# Changing a minibinder against a Rab-1D-like protein

The target is Ras-related protein Rab-1D-like, from Lingula unguis.

Target sequence: MENSNSTEESDSESDMSFKVIMIGKYGVGKSSLFRRFMKQGYSGAMTRKDTIGMDHYKRTFIIDGHDIKVTMWDTGGMERASLTGGYYRQADGVILCFSLTDPESFNCLSQSMLEVAMYCSVSKLFICGTKVDEISRDHDPHSLVTEDDIEIFKAQCGDEVVGGVYQVSAKTGAGVEEMFDDVARVLRDELDQKRREISRIRLGAELNEGVPSENKKACAC

Starting binder: GPNKPPLTKEDLEEMLRFVPDVTELKTLQIFARLLRMTGEALGIDKEPEFAENLRNMERELDRAERSSGDAKARFIRAAVDYAIKVIEILLAL

Co-folded model of the target and the binder:
């Protein structure tokens, strides 16, 4: 079925359009990930003027023959101190970024989760360890973020909230496009699941299944 | 001692100022997870007062998730009240 030219026009762009933001300590590579997101979305030459001042970019992914649009926002290096509600608002997905070679950037992820909760509604979370290309045999093992560290954090976030865990290099590109593809797919699947649940509830109500709590007046709080 | 707690006292104070105005279920679900992680890191996750209020917060959030309309709003407000108690317990340490 792999068809790059879907015959279905996306008339409900808001239904299949997702906003994704990246959050993490300065220096972990968020801007480089943003540039790779843009690079795969552009087919022509870019000028310096075309990229200066850009705060977001919409890219189309083709998932199971359907167009899925993802808008990625660039922080521009103005993290934490300058971020506004506009950046966080209505995000469908949040990529929590840390560097595999900088444990302090990993230790900051709980503060990043607090920011997500305070400034935007809960979104699907994606955990991204950057700079996989910088891991070498020269590194002190205690200076690296381990797989165990990541799994503990993932479990603390909640398996139902975490849509994926990735280890990538923005410098070499390793793992990056796979992550973006997976993020788009996870957000599509989450929306599809939500729509099916809503349809099932509406069908149940129309079939007059009744409210089961009629014998018990109310669940008092 | 225990591991470095995920939330500092400054973070908890900011959360305490914010939480009374929260109306979003998902926001409180994340708050509950952060509060549990912090309690675990501080070694008080099994202390009766902390554990009871956190479980009650989580229970109200579960009820809210299965509800709609006015009932959902009431469960969310109940969860907010428990969240405040949990945050105050952590700040008193």
């Amino acid at each position: 079925m792999e068809n790059s030219n879907s015959t279905e026009e996306s008339d409900s762009e808001s239904d299949m359009s997702f906003k994704v933001i990246m959050i993490g300590k300065y220096g972990v590579g968020k801007s480089s990930l943003f540039r790779r997101f843009m690079k795969q979305g552009y087919s022509g030459a870019m000028t310096r003027k075309d990229t200066i001042g850009m705060d977001h970019y919409k890219r189309t992914f083709i998932i199971d023959g359907h167009d899925i649009k993802v808008t990625m926002w660039d922080t521009g290096g103005m993290e934490r101190a300058s971020l506004t509600g506009g950046y966080y608002r209505q995000a469908d997905g949040v990529i929590l970024c840390f560097s595999l070679t900088d444990p302090e950037s990993f230790n900051c992820l709980s503060q990043s989760m607090l920011e997500v909760a305070m400034y935007c509604s809960v979104s699907k979370l994606f955990i991204c360890g950057t700079k996989v290309d910088e891991i070498s045999r020269d590194h002190d093992p205690h200076s690296l973020v381990t797989e165990d560290d990541i799994e503990i954090f993932k479990a603390q976030c909640g398996d139902e909230v975490v849509g994926g865990v990735y280890q990538v290099s923005a410098k070499t590109g390793a793992g990056v496009e796979e992550m973006f593809d997976d993020v788009a797919r996870v957000l599509r699947d989450e929306l599809d699941q939500k729509r099916r649940e809503i349809s099932r509830i509406r069908l149940g109500a129309e079939l007059n299944e009744g409210v089961p709590s009629e014998n018990k007046k109310a669940c008092a709080c | 001692g225990p591991n470095k707690p995920p939330l500092t006292k400054e973070d908890l104070e900011e959360m305490l100022r914010f939480v009374p105005d929260v109306t979003e279920l998902k926001t409180l679900q994340i708050f509950a997870r952060l509060l549990r992680m912090t309690g675990e890191a501080l070694g008080i996750d099994k202390e009766p007062e902390f554990a009871e209020n956190l479980r009650n917060m989580e229970r109200e959030l579960d009820r809210a998730e299965r509800s709609s309309g006015d009932a959902k709003a009431r469960f969310i407000r109940a969860a907010v009240d428990y969240a405040i108690k949990v945050i105050e317990i952590l700040l008193a340490l």

All structures and binding effects described here are predicted by computation, not measured in a laboratory.

## 1. D81P

Problem: True or false: D81P would boost the starting binder's predicted affinity.

Solution: False; it stays about level. Neither aspartate nor proline at this helix 4 position makes steady target contact, which may explain the tolerance. The starting binder remains the baseline, the best design so far.

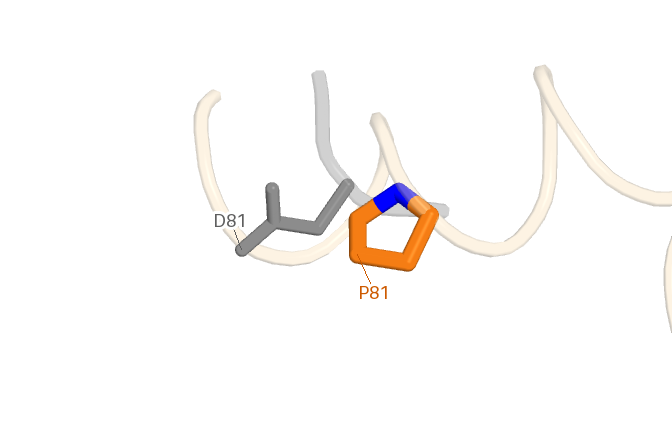
D81P, with no target residue near enough to draw; close-ups show old side chains gray, new ones orange and target residues blue. Only one of the repeated predictions is pictured each time, with dashes for its possible hydrogen bonds; a bond that most other predictions lack is treated as absent in the text.

## 2. K4E and I30P

Problem: What do K4E and I30P do to binding?

Solution: They weaken predicted binding, and the mutant has no reliable pose. In the baseline, loop residue K4 only grazes target E104, while I30 in helix 2 rests on target A117. Glutamate could repel E104 and proline could distort the helix, so either may be responsible.

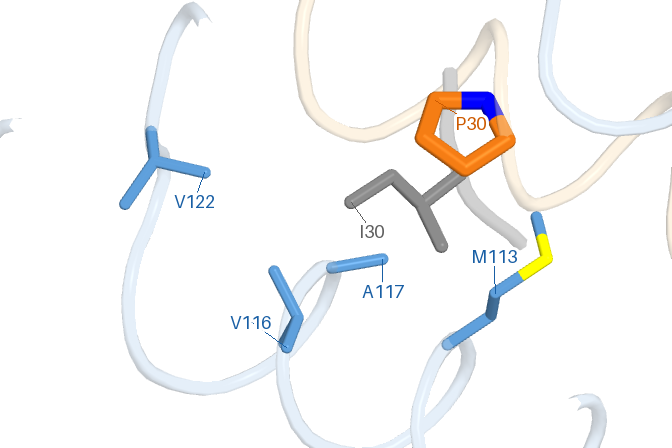
I30P with target M113, V116, A117 and V122.

## 3. F18D

Problem: So if I introduce F18D, does binding go down?

Solution: Yes, predicted binding drops sharply. Binder F18, in helix 1, lies against target M118; with aspartate, no convincing complex emerges. A small charged group is probably a poor partner for the greasy methionine.

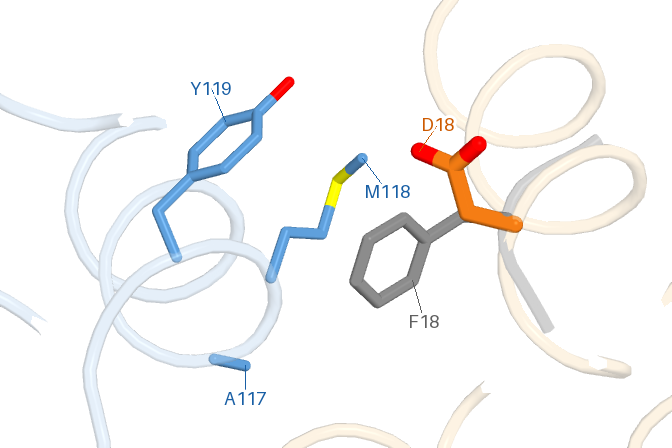
F18D with target A117, M118 and Y119.

## 4. D11N and F31W

Problem: Would D11N with F31W be a step backward for this binder?

Solution: Yes, modelled binding worsens greatly, leaving the pose uncertain. Baseline D11, in helix 1, touches target L114, and F31, in helix 2, covers target L114, A117 and M118. Tryptophan may crowd that patch, but removing D11's charge could also matter.

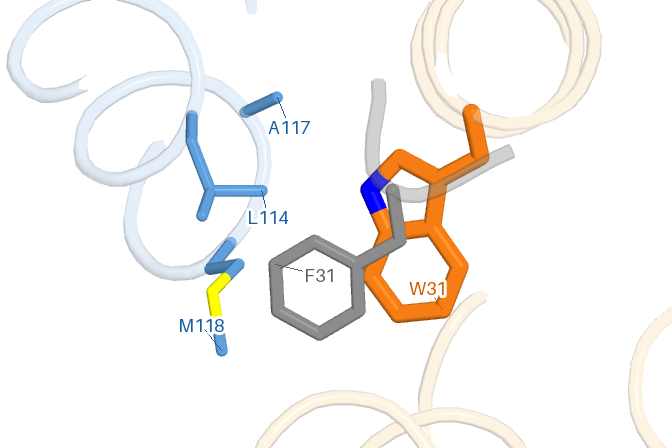
F31W with target L114, A117 and M118.

## 5. L7P

Problem: What's the likely effect of L7P?

Solution: Likely a large loss in predicted binding. Binder L7 reaches from the N-terminal loop to target L114, whereas the mutant cannot be placed with confidence. Proline is shorter and restricts the backbone, which plausibly spoils this leucine-to-leucine fit.

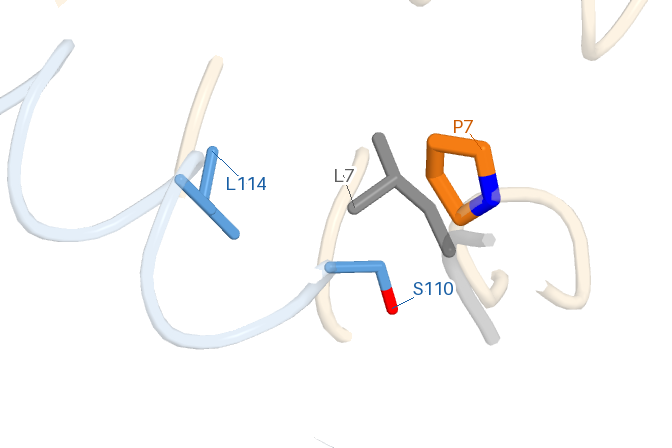
L7P with target S110 and L114.

## 6. E14D and F18W

Problem: True or false: E14D with F18W would boost affinity for the target.

Solution: False; computed affinity goes down. Both original helix 1 residues lean on target M118, and the mutant finds no dependable pose. Shortening one side chain while enlarging the other may upset the fit, though their effects cannot be separated.

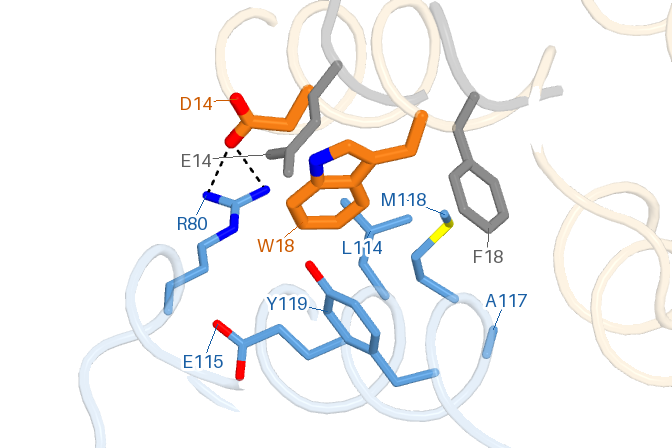
E14D and F18W with target R80, L114, E115, A117, M118 and Y119.

## 7. L7A and E60A

Problem: What do L7A and E60A do to binding?

Solution: They weaken it in the prediction, and the pose becomes doubtful. Baseline E60, in helix 3, has no lasting target contact. Suspicion therefore leans toward L7A, since alanine, like proline, lacks leucine's reach toward target L114.

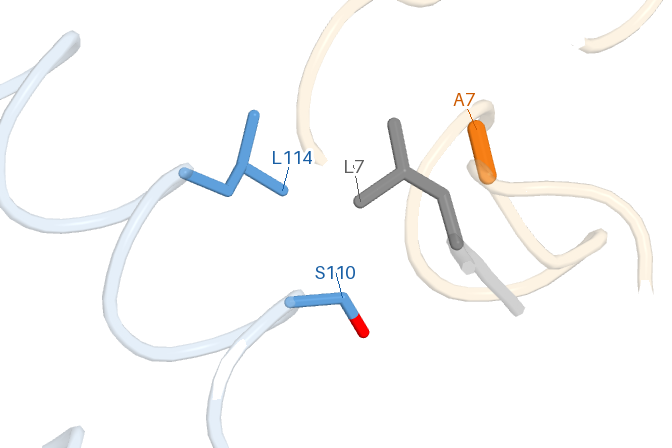
L7A with target S110 and L114.

## 8. L7P and R63Y

Problem: So if I introduce L7P and R63Y, does binding go down?

Solution: Yes, it is predicted to fall steeply, again without a trustworthy pose. Baseline R63, in helix 3, does not steadily engage the target. L7P alone already causes a large loss, presumably through its contact with target L114, and tyrosine offers no evident rescue.

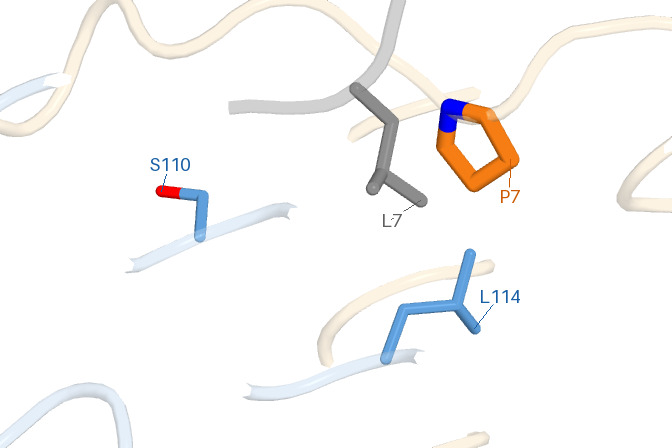
L7P with target S110 and L114.

## 9. M37R and F75T

Problem: Would M37R with F75T be a step backward?

Solution: No, in the model it is more like standing still. The pose shifts, but arginine in helix 2 keeps methionine's packing against target Q156 and adds a hydrogen bond to it. Its long stem may substitute for methionine. Position 75, in helix 4, lacks steady contact either way. None of the changes so far is kept.

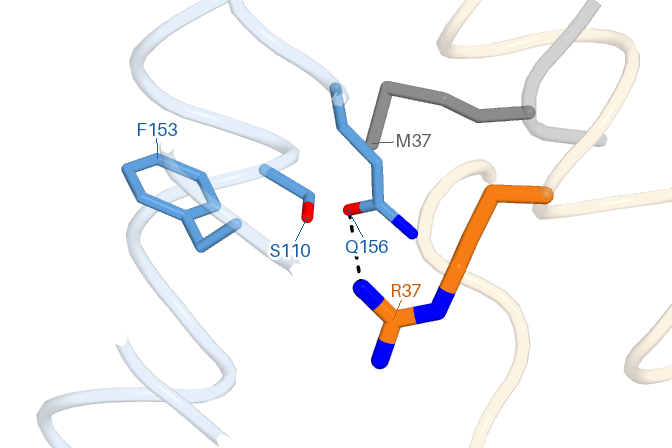
M37R with target S110, F153 and Q156.

## 10. N3L

Problem: What's the likely effect of N3L?

Solution: Likely a large gain in predicted binding. Binder N3, in the N-terminal loop, has no stable contact. Leucine nestles against target P103, F106 and D149, and its backbone hydrogen-bonds to D149.

The pose shifts, bringing binder P2 onto target I152 and binder P5 onto target N107 and S110. Binder K26 also leaves the similarly charged target K194. A hydrophobic anchor seems to pin the loop down, and this mutant becomes the baseline.

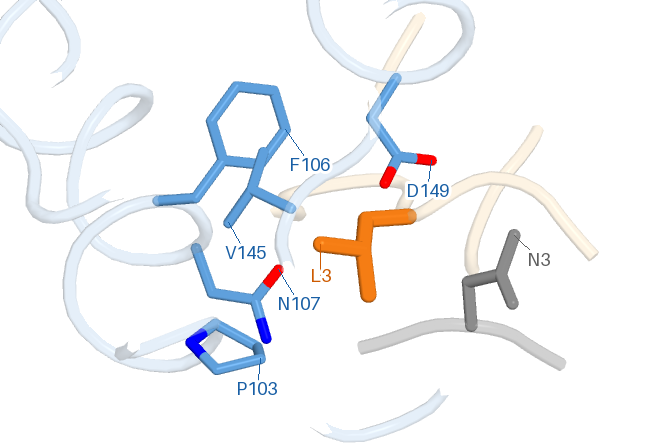
N3L with target P103, F106, N107, V145 and D149, the old binder overlaid on the new pose.

## 11. L3P and D11F

Problem: True or false: L3P with D11F would boost the binder's affinity.

Solution: False; predicted affinity goes far down. Proline gives up leucine's anchoring contacts and merely brushes target N107 and D149. Phenylalanine still meets target Q111 and L114, but loses the salt bridge that baseline D11 makes with target R80. Both losses could contribute.

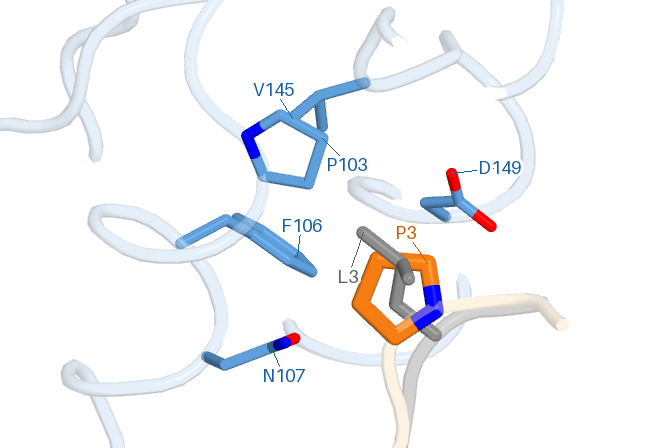
L3P with target P103, F106, N107, V145 and D149.

## 12. P5S and R33K

Problem: What do P5S and R33K do to binding?

Solution: They strengthen modelled binding. In the loop, serine gives up proline's contact with target F153 but adds hydrogen bonds to target N107 and S110. Unlike proline, it has a hydroxyl and a backbone NH to offer.

In helix 2, lysine trades arginine's contact with target Q156 and hydrogen bond to the C157 backbone for packing on V161 and a salt bridge with E160. Either change could help, and both enter the baseline.

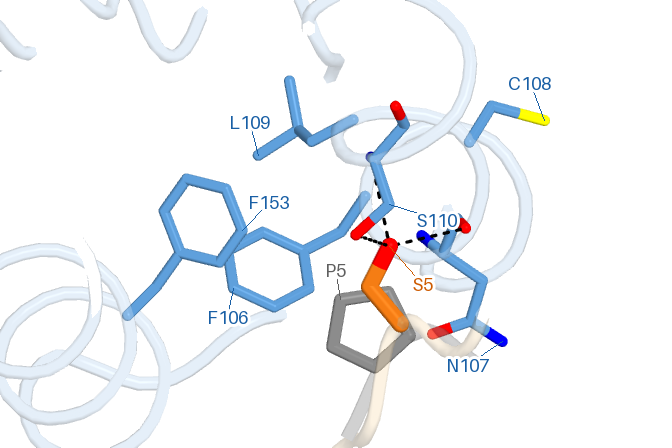
P5S with target F106, N107, C108, L109, S110 and F153.

## 13. M37G

Problem: So if I introduce M37G, does binding go down?

Solution: Yes, computed binding drops heavily. Binder M37 now lies against target M113, F153, Q156 and C157. Glycine loses all of this, the pose moves, and binder L3 slips off target P103 and V145. Given arginine's earlier tolerance, the site seems to need a long side chain; glycine may also loosen helix 2.

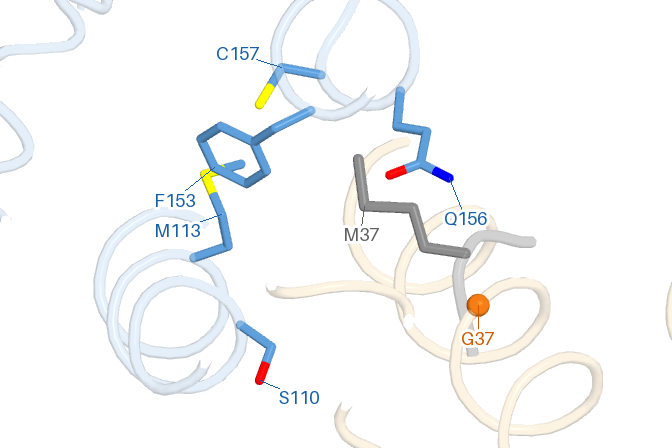
M37G with target S110, M113, F153, Q156 and C157.

## 14. S5P and E40L

Problem: Would S5P with E40L be a step backward?

Solution: Yes, predicted binding worsens. Proline loses serine's hydrogen bonds to target N107 and S110, and binder L3 loses its backbone bond to target D149. In helix 2, leucine cannot replace E40's hydrogen bond to target Q156 and hardly reaches it. This mutant alone cannot show which loss matters.

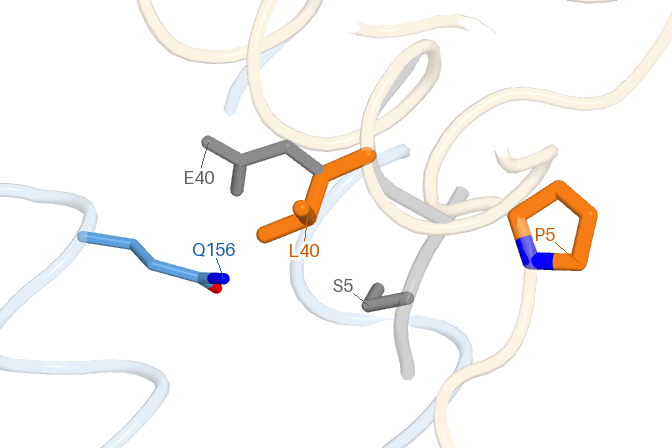
S5P and E40L with target Q156, the old binder overlaid on the new pose.

## 15. P6A and E40L

Problem: What's the likely effect of P6A with E40L?

Solution: Likely no real change in predicted binding, so the baseline stays. Loop residue P6 has no steady contact, while alanine's backbone hydrogen-bonds to target S110. E40L again removes the bond to target Q156. Either that bond matters little, which would implicate S5P in the previous mutant, or alanine compensates.

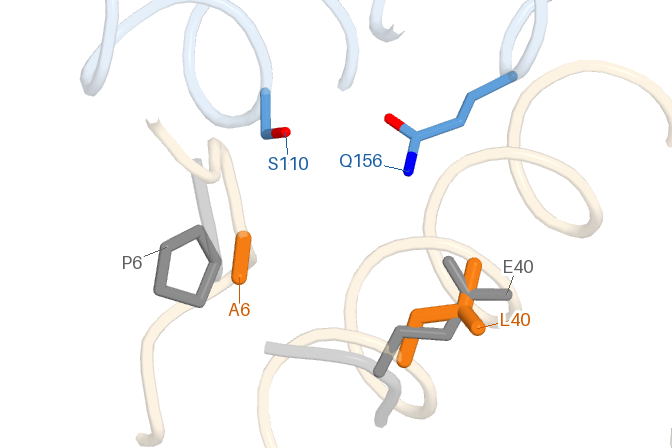
P6A and E40L with target S110 and Q156.

## 16. E14M

Problem: True or false: E14M would boost the binder's affinity.

Solution: False; computed affinity stays about level, and the change is not kept. Glutamate and methionine both rest on target M118 from helix 1, suggesting that reach matters more than charge here.

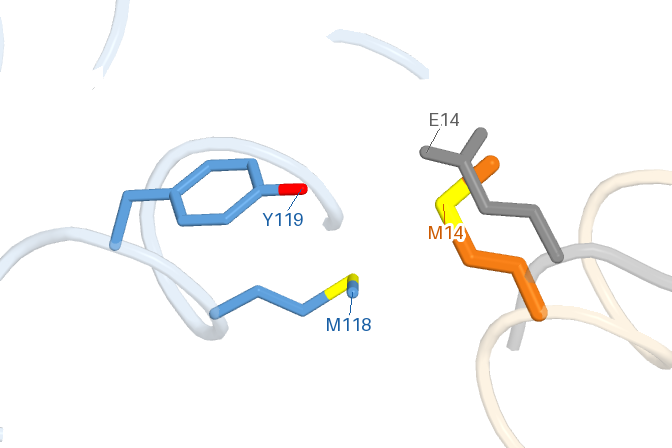
E14M with target M118 and Y119.

## 17. S5P and I30T

Problem: What do S5P and I30T do to binding?

Solution: They are predicted to weaken it. Proline still touches target N107 but lacks serine's hydrogen bonds. The smaller, more polar threonine keeps isoleucine's contact with target A117 and loses V161. Both mutants that restore P5 fare worse, which points toward serine's value without isolating it.

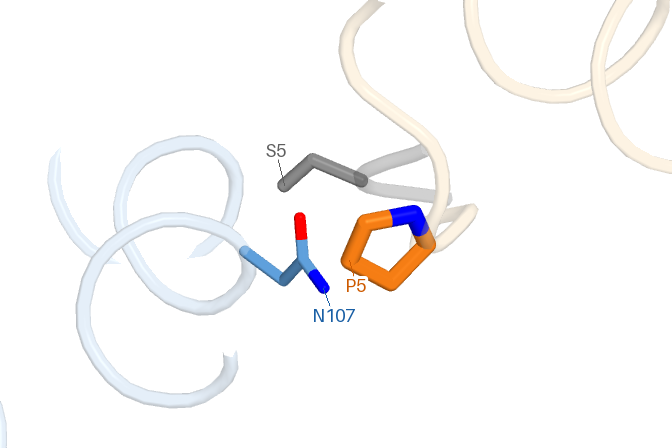
S5P with target N107.

## 18. F18W and K33T

Problem: So if I introduce F18W and K33T, does binding go down?

Solution: Yes, modelled binding drops. Tryptophan keeps phenylalanine's contact with target M118 and adds Y119. Threonine, short and uncharged, loses lysine's salt bridge to target E160 and its packing on C157 and V161. Binder K26 also loses its hydrogen bonds to target S123 and E160. K33T is a plausible cause, but F18W also appears in an earlier weakened mutant.

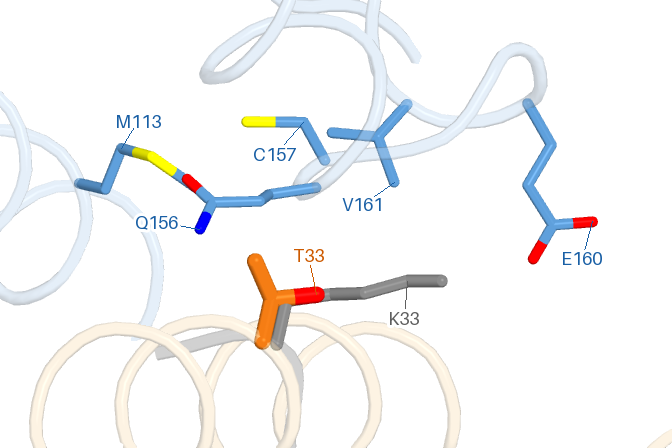
K33T with target M113, Q156, C157, E160 and V161.

## What this target wants

The best design carries N3L, P5S and R33K. Its predicted binding is far better than the starting binder's, and its interface is modelled with confidence.

Final binder: GPLKSPLTKEDLEEMLRFVPDVTELKTLQIFAKLLRMTGEALGIDKEPEFAENLRNMERELDRAERSSGDAKARFIRAAVDYAIKVIEILLAL

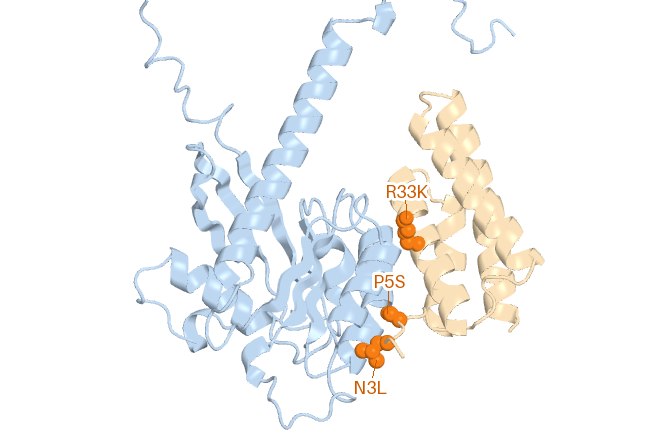
The final complex, with the target pale blue, the binder pale orange and the changed side chains as orange spheres.

The predictions favor an anchored N-terminal loop. Binder L3 supplies a hydrophobic side chain against target P103, F106 and V145, the clearest single gain. Binder S5, small and polar, hydrogen-bonds to target N107 and S110.

They also favor keeping hydrophobic cover over target L114, A117 and M118, supplied by binder L7, M15, F18, I30, F31 and L34. Binder position 37 appears to need a long side chain near target F153 and Q156, and position 33 a long, positive one near target E160. Binder position 14 accepts glutamate or methionine.

The clearest changes to avoid are L7P, F18D and M37G, each a large predicted loss alone. Proline at binder positions 3, 5 or 30, tryptophan at 18 or 31, and replacements for D11 are also suspect, although those losses all come from paired changes.